# Redesigning a nanobody against a bacterial HxlR family regulator

The target is a bacterial DNA-binding transcriptional regulator of the HxlR family.

Target sequence: MAKDIRSRIEIEQINCEKELTLALIGGKWKLIILWHLGIEGTQRFSELKKLIPHITQKILTNQLRELEEDQLVERTVYPVVPPKVEYKLTEYGQSLTPILRMMYDWGKNYGEQVLGKVPGENQPADNVTDEDDSESA

Starting nanobody, numbered sequentially along the chain: QVQLQESGGGLVQAGGSLRLSCAASGSTARELWNGWYRQAPGKLRELVAAITNQGSTYYADSVKGRFTISRDNAKNTVYLQMNSLKAEDTAVYYCNALYYSSGRFYDYWGQGTQVTVSS

Modelled complex:
Amino acid sequence: MAKDIRSRIEIEQINCEKELTLALIGGKWKLIILWHLGIEGTQRFSELKKLIPHITQKILTNQLRELEEDQLVERTVYPVVPPKVEYKLTEYGQSLTPILRMMYDWGKNYGEQVLGKVPGENQPADNVTDEDDSESA
Amino acid sequence: QVQLQESGGGLVQAGGSLRLSCAASGSTARELWNGWYRQAPGKLRELVAAITNQGSTYYADSVKGRFTISRDNAKNTVYLQMNSLKAEDTAVYYCNALYYSSGRFYDYWGQGTQVTVSS
């Protein structure tokens, strides 16, 4: 019930369910943030910034604030010195996991089938030459 | 390279239980999370349960309260305890592991294990 006195989303201005979904998780950054929190788990602000190197601090701050207001992300402050602040998905945020995974799978398949490569392919992969000589039957 | 070996599938009566296991071997690259997926004939593969490297879990609504994912890090094994099984749980179940290395995510999949729930 925290922050539910005033919602960031004005439902009367939303025309359909797809538009509501876009208002909650649309845009360049929210899906990427939600992916990292869902797949990699709880993160500090600096860890998210490192995982998403092209996002500015101001944008990341604003995106996290909106996700918290929309009850998809939980922010926890631990009273230690220096203060420790962590972000994780709420139960509602966790319910997006299959959608996020399907988007990842779709993008990987599109890269492979249509573009002939996947994002990040320009970076050399580690050597994996030993998989053919496995002693396991 | 990571190799995943599933076990524990089979035929079971409705209302029964099965425990699936997924044993991982090979690379020591940083593991991010493990997932159990299922695919019935003519249907899309769906995520059933997942667990992150920090222990956070996810369950599809269709299995929540009946299935439990867990991990034994000492054995590099992920489990899916399936209770109160229903005919609609019939599918091939696949284990997935997601790793991060050299700026990229890597998926590894098991070969699948059949679960058949009879009435």

All structures and outcomes here are computational predictions, evaluated at the binding interface rather than measured.

## Trial 1

The binder changes from Y to I at position 58 and Y to W at position 106. Y58, in CDR2, lies against the target's Q94, T97 and P98, while Y106, in CDR3, has no stable partner. Predicted affinity is essentially unchanged, so the starting design remains the baseline.

I58 keeps T97 and P98 but loses Q94, and W106 finds no partner either. The binder shifts, bringing its W33 and L47 onto the same target patch, which may compensate.

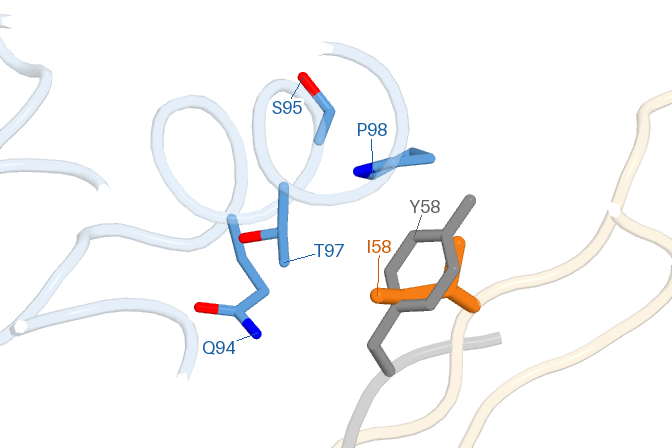
Y to I at position 58 beside target Q94, T97 and P98, with the old side chain gray, the new one orange and target residues blue. In every panel, a dashed line is a polar contact in that particular model; the text counts only contacts that most of the models share.

## Trial 2

The change is L to F at position 98, a CDR3 residue resting on the target's W35. The computed verdict is inconsequential, and the baseline stays.

The ring reaches target I39 as well as W35. The binder moves, however: its W33 gains target T97, while its F105 leaves target Y104. Gains and losses probably cancel.

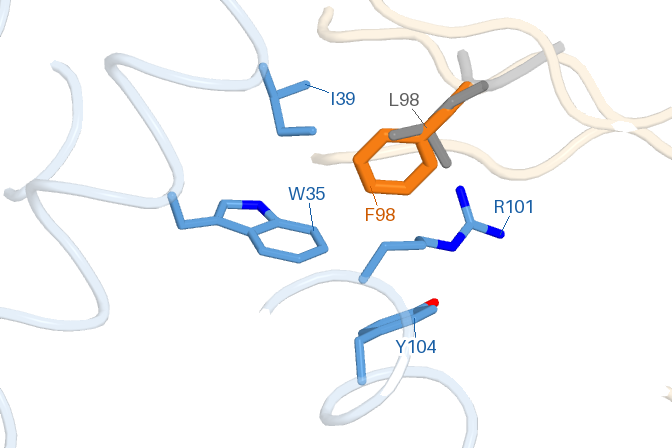
L to F at position 98, with target W35, I39, R101 and Y104.

## Trial 3

Next is D to Y at position 107 in CDR3. The aspartate forms salt bridges with the target's R101 and K108 and hydrogen-bonds to its Y104, although the like-charged target D105 is close. The complex is predicted to bind far less tightly than the baseline, and the change is dropped.

No reliable binding arrangement emerges. The likely cause is that a bulky, neutral ring cannot replace a carboxylate between basic side chains.

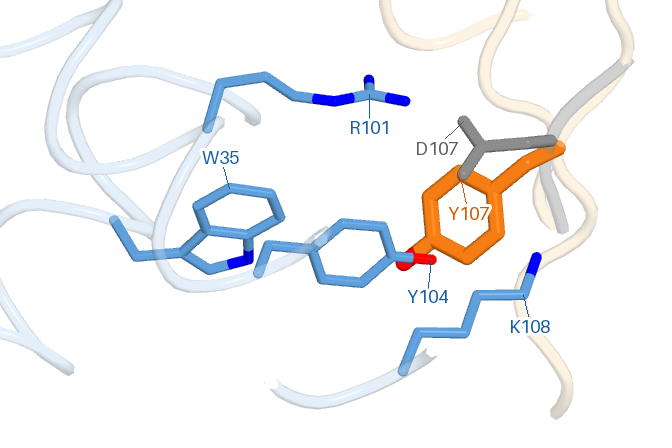
D to Y at position 107, laid onto the earlier design's pose, with target W35, R101, Y104 and K108.

## Trial 4

This trial combines W to N at position 33 with R to Y at position 104. Binder W33, in CDR1, packs against target I39 and R101; binder R104, in CDR3, meets target G120. Predicted affinity falls, and neither change is kept.

The model cannot place this variant with confidence. Losing the broad tryptophan surface is a plausible cause, but the two changes cannot be separated.

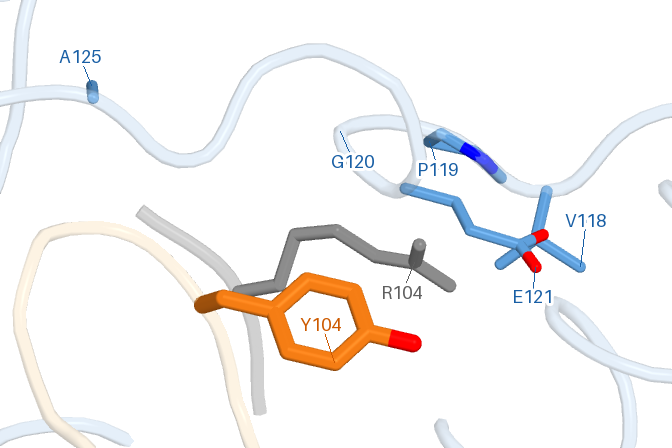
R to Y at position 104, with target V118, P119, G120, E121 and A125.

## Trial 5

The change is F to M at position 105, where the CDR3 phenylalanine leans on the target's Y104. It is computed to make little difference, so the baseline stands.

Methionine leaves Y104 and lies against target W35 and E40. It appears to exchange one packing surface for another of similar value.

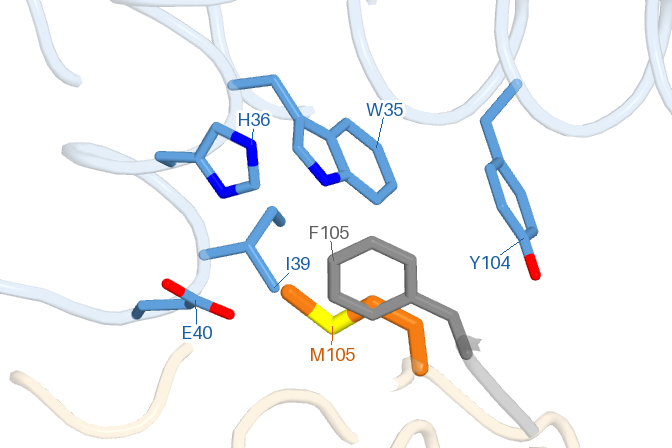
F to M at position 105, with target W35, H36, I39, E40 and Y104.

## Trial 6

Here the binder takes T to I at position 57 and F to Y at position 105. T57, in CDR2, only grazes target Q94, and F105 rests on target Y104. The predicted complex is tighter, and this variant becomes the baseline.

Y105 keeps the Y104 contact, adds packing on target W35, and hydrogen-bonds to target W35, H36 and E40. Binder Y37 loses its hydrogen bond to target R101. Since I57 has no steady partner, the new hydroxyl is the likelier source of the gain, though it is not tested alone.

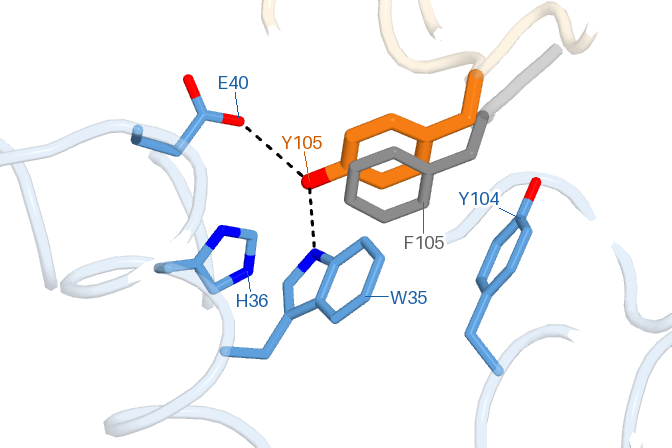
F to Y at position 105, with the old binder laid onto the new pose, beside target W35, H36, E40 and Y104.

## Trial 7

The change is Q to K at position 54. This CDR2 glutamine touches the target's loop at G41 and hydrogen-bonds to the backbone of T42. Predicted affinity improves, and K54 joins the baseline.

Lysine keeps the backbone bond and forms no salt bridge. The binder settles differently: its Y37 regains the bond to target R101, its L47 meets target T97, and its T52 takes over G41. The benefit may come from this reseating.

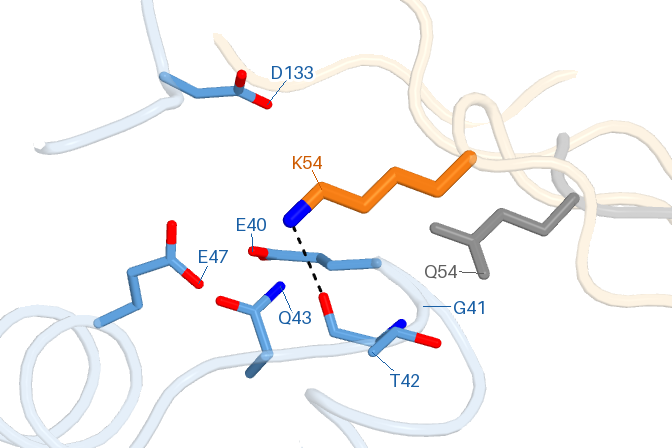
Q to K at position 54, with target E40, G41, T42, Q43 and E47.

## Trial 8

This trial pairs L to V at position 32 with Y to R at position 105. L32, in CDR1, covers target I39 and E40. Y105 hydrogen-bonds to target W35, E40 and, through a backbone bond, Y104, and packs against both aromatic residues. The computed verdict is strongly detrimental, and the baseline is retained.

V32 keeps the leucine's partners, but R105 merely brushes target Y104, P119 and G120. The binder shifts, and its L47, T52 and Y58 each lose contact area. Removing the tyrosine probably matters most, although valine may contribute.

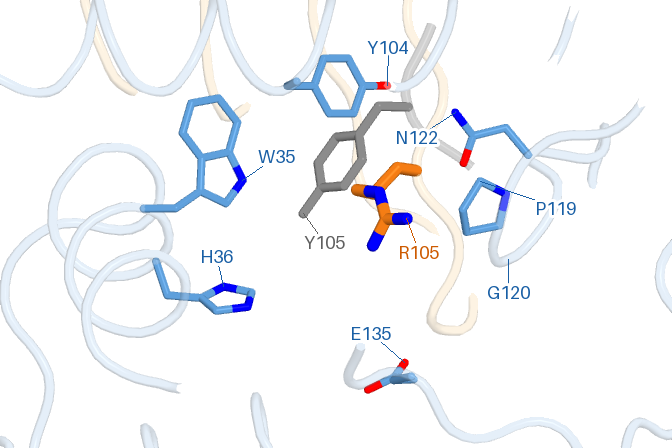
Y to R at position 105, with target W35, H36, Y104, P119 and G120.

## Trial 9

The changes are Y to R at position 58 and Y to R at position 105. Y58 spans target Q94, S95, T97 and P98, while Y105 sits among target W35, E40 and Y104. Binding is predicted to be much weaker, so both are discarded.

There is no trustworthy pose to inspect. Flexible, charged side chains may be poor substitutes for these rings, but their individual costs are unknown.

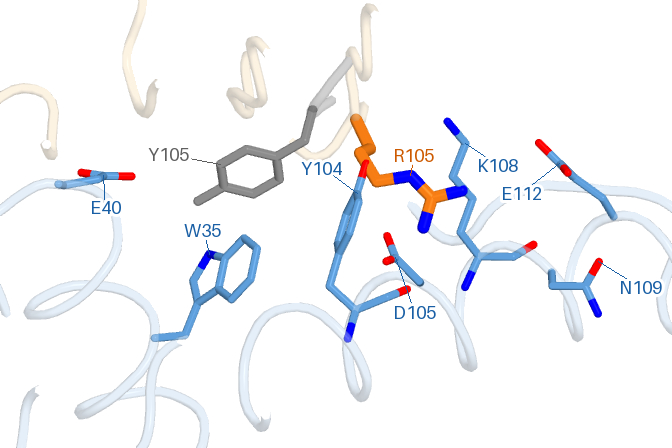
Y to R at position 105, laid onto the earlier design's pose, with target W35, E40, Y104, D105 and K108.

## Trial 10

The change is again L to F at position 98, where the leucine now touches target W35, I39 and Y104. Predicted affinity is reduced, and the baseline keeps leucine.

F98 adds target R101, but binder Y105 loses its backbone hydrogen bond with target Y104. The same change was neutral in trial 2, so the value of the larger ring seems to depend on its neighbours.

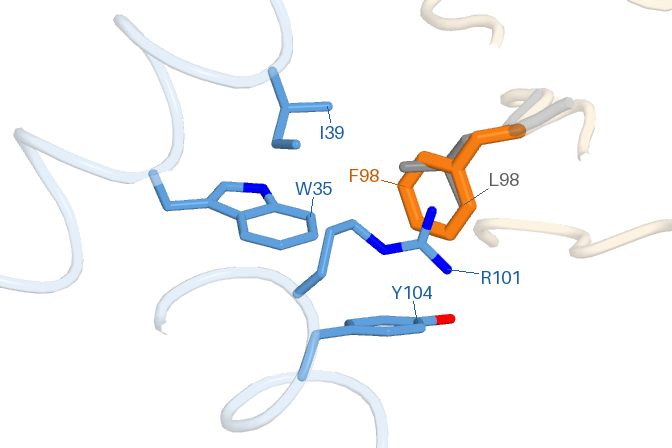
L to F at position 98, with target W35, I39, R101 and Y104.

## Trial 11

Next is L to N at position 32, replacing the leucine that covers target I39 and E40. The change is computed to be highly detrimental and is not kept.

Asparagine hydrogen-bonds to E40 and packs against it, but abandons I39. Despite some new packing elsewhere, binder Y58 loses target S95 and T97, and binder Y105 loses its backbone bond. A polar contact apparently cannot repay the loss of hydrophobic cover on I39.

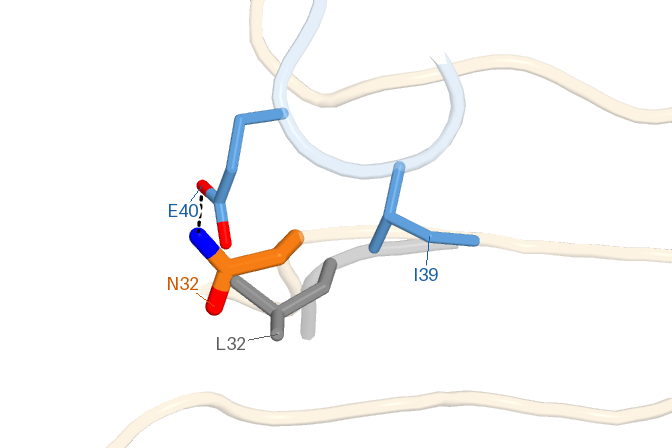
L to N at position 32, with target I39 and E40.

## Trial 12

The binder takes K to F at position 54 and R to I at position 104. K54 hydrogen-bonds to the backbone of target T42, and R104 just reaches target V118. The modelled complex binds less tightly, leaving the baseline in place.

F54 lies against target G38, E40 and G41 but cannot donate the hydrogen bond, and I104 has no lasting contact. The binder moves and loses the Y37, L47 and T52 contacts it gained in trial 7. That points toward position 54, without clearing position 104.

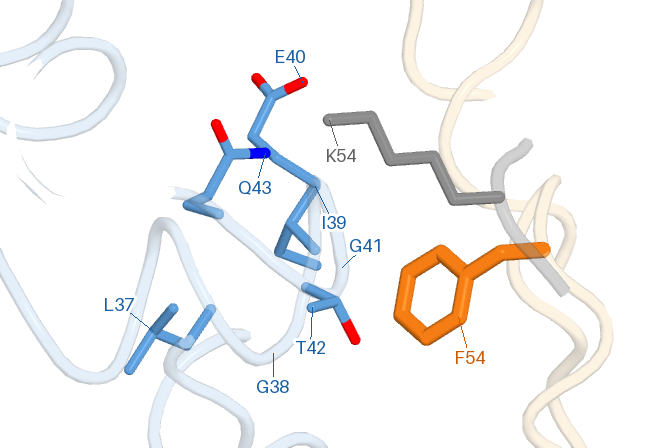
K to F at position 54, with target G38, E40, G41 and T42.

## Trial 13

The change is Y to R at position 100, a CDR3 residue that only skims target Q123. Predicted affinity rises, and R100 enters the baseline.

Arginine forms a salt bridge with target E40. A nearly idle side chain now supplies a complementary charge, which probably explains the gain.

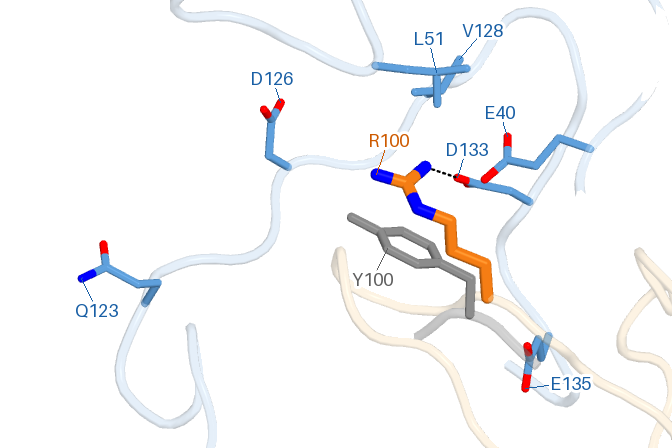
Y to R at position 100, with target E40, L51, Q123 and D126.

## Trial 14

This trial combines S to N at position 56 with L to F at position 98. S56, in CDR2, lightly touches target G41, T42 and Q94; L98 rests on target W35 and I39. The computed verdict is beneficial, and both changes carry forward.

N56 packs against G41 and hydrogen-bonds to the backbone and side chain of T42. F98 extends to target R101 and Y104. Other contacts rearrange: binder Y37 replaces W33 in packing on target R101, and binder Y105 loses its bond to target W35. F98 alone never helped, so N56 is the likelier contributor, though F98 may suit this newer background.

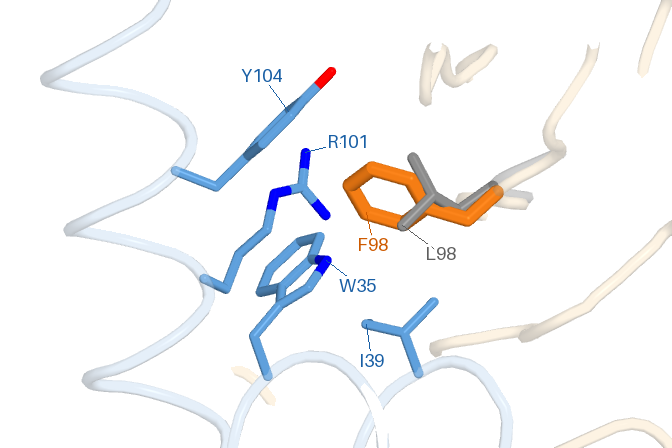
L to F at position 98, with target W35, I39, R101 and Y104.

## Trial 15

The changes are W to S at position 33 and Y to H at position 58. W33 sits on target I39, and Y58 covers target Q94, S95, T97 and P98. The complex is predicted to bind far less tightly, and neither change is adopted.

S33 still touches I39 and hydrogen-bonds to its backbone, but H58 retains only Q94. Isoleucine at 58 held T97 and P98 in a variant with no predicted loss, so uncovering that patch may be costly. The smaller residue at 33 could matter too.

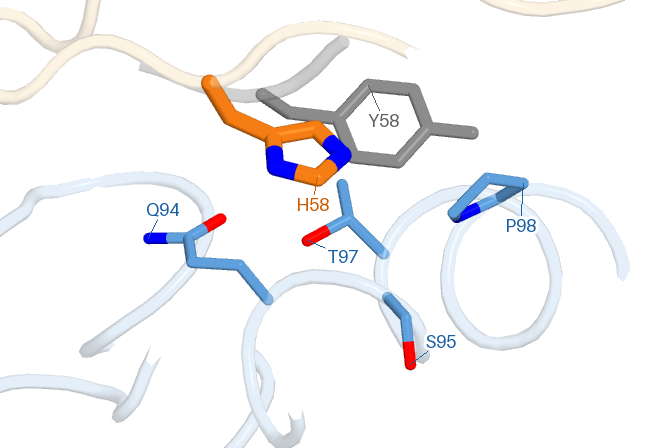
Y to H at position 58, with target Q94, S95, T97 and P98.

## What this target wants from a binder

The best design comes from trial 14 and carries K54, N56, I57, F98, R100 and Y105. Its interface is confidently modelled, and it is predicted to bind far better than the start.

Final sequence: QVQLQESGGGLVQAGGSLRLSCAASGSTARELWNGWYRQAPGKLRELVAAITNKGNIYYADSVKGRFTISRDNAKNTVYLQMNSLKAEDTAVYYCNAFYRSSGRYYDYWGQGTQVTVSS

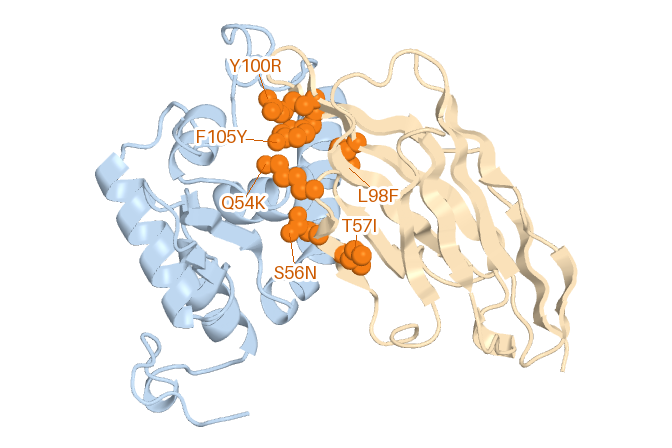
The whole final complex, with the target pale blue, the binder pale orange and side chains that differ from the start as orange spheres.

The predictions favor hydrophobic cover over target W35, I39 and Y104, supplied by binder L32, W33, position 98 and Y105. At 105, tyrosine offers both packing and hydrogen bonds, while the choice of leucine or phenylalanine at 98 depends on context. Target T97 and P98 likewise seem to want a hydrophobic surface, here binder Y58 and L47.

Polar groups are favored where they have specific partners. Binder K54 and N56 hydrogen-bond to the target's loop at T42, binder R100 pairs with target E40, and binder D107 bridges target R101 and K108. Binder Y37 and N96 also bond to R101, and framework R45 and K64 pair with target D105 and E91, though these binder positions were never varied.

The clearest predicted penalties follow removing the acid at 107 or making 32 polar. Small polar residues at 33, arginine or histidine at 58, arginine at 105 and phenylalanine at 54 also look best avoided, with the caveat that each was tested only alongside another change.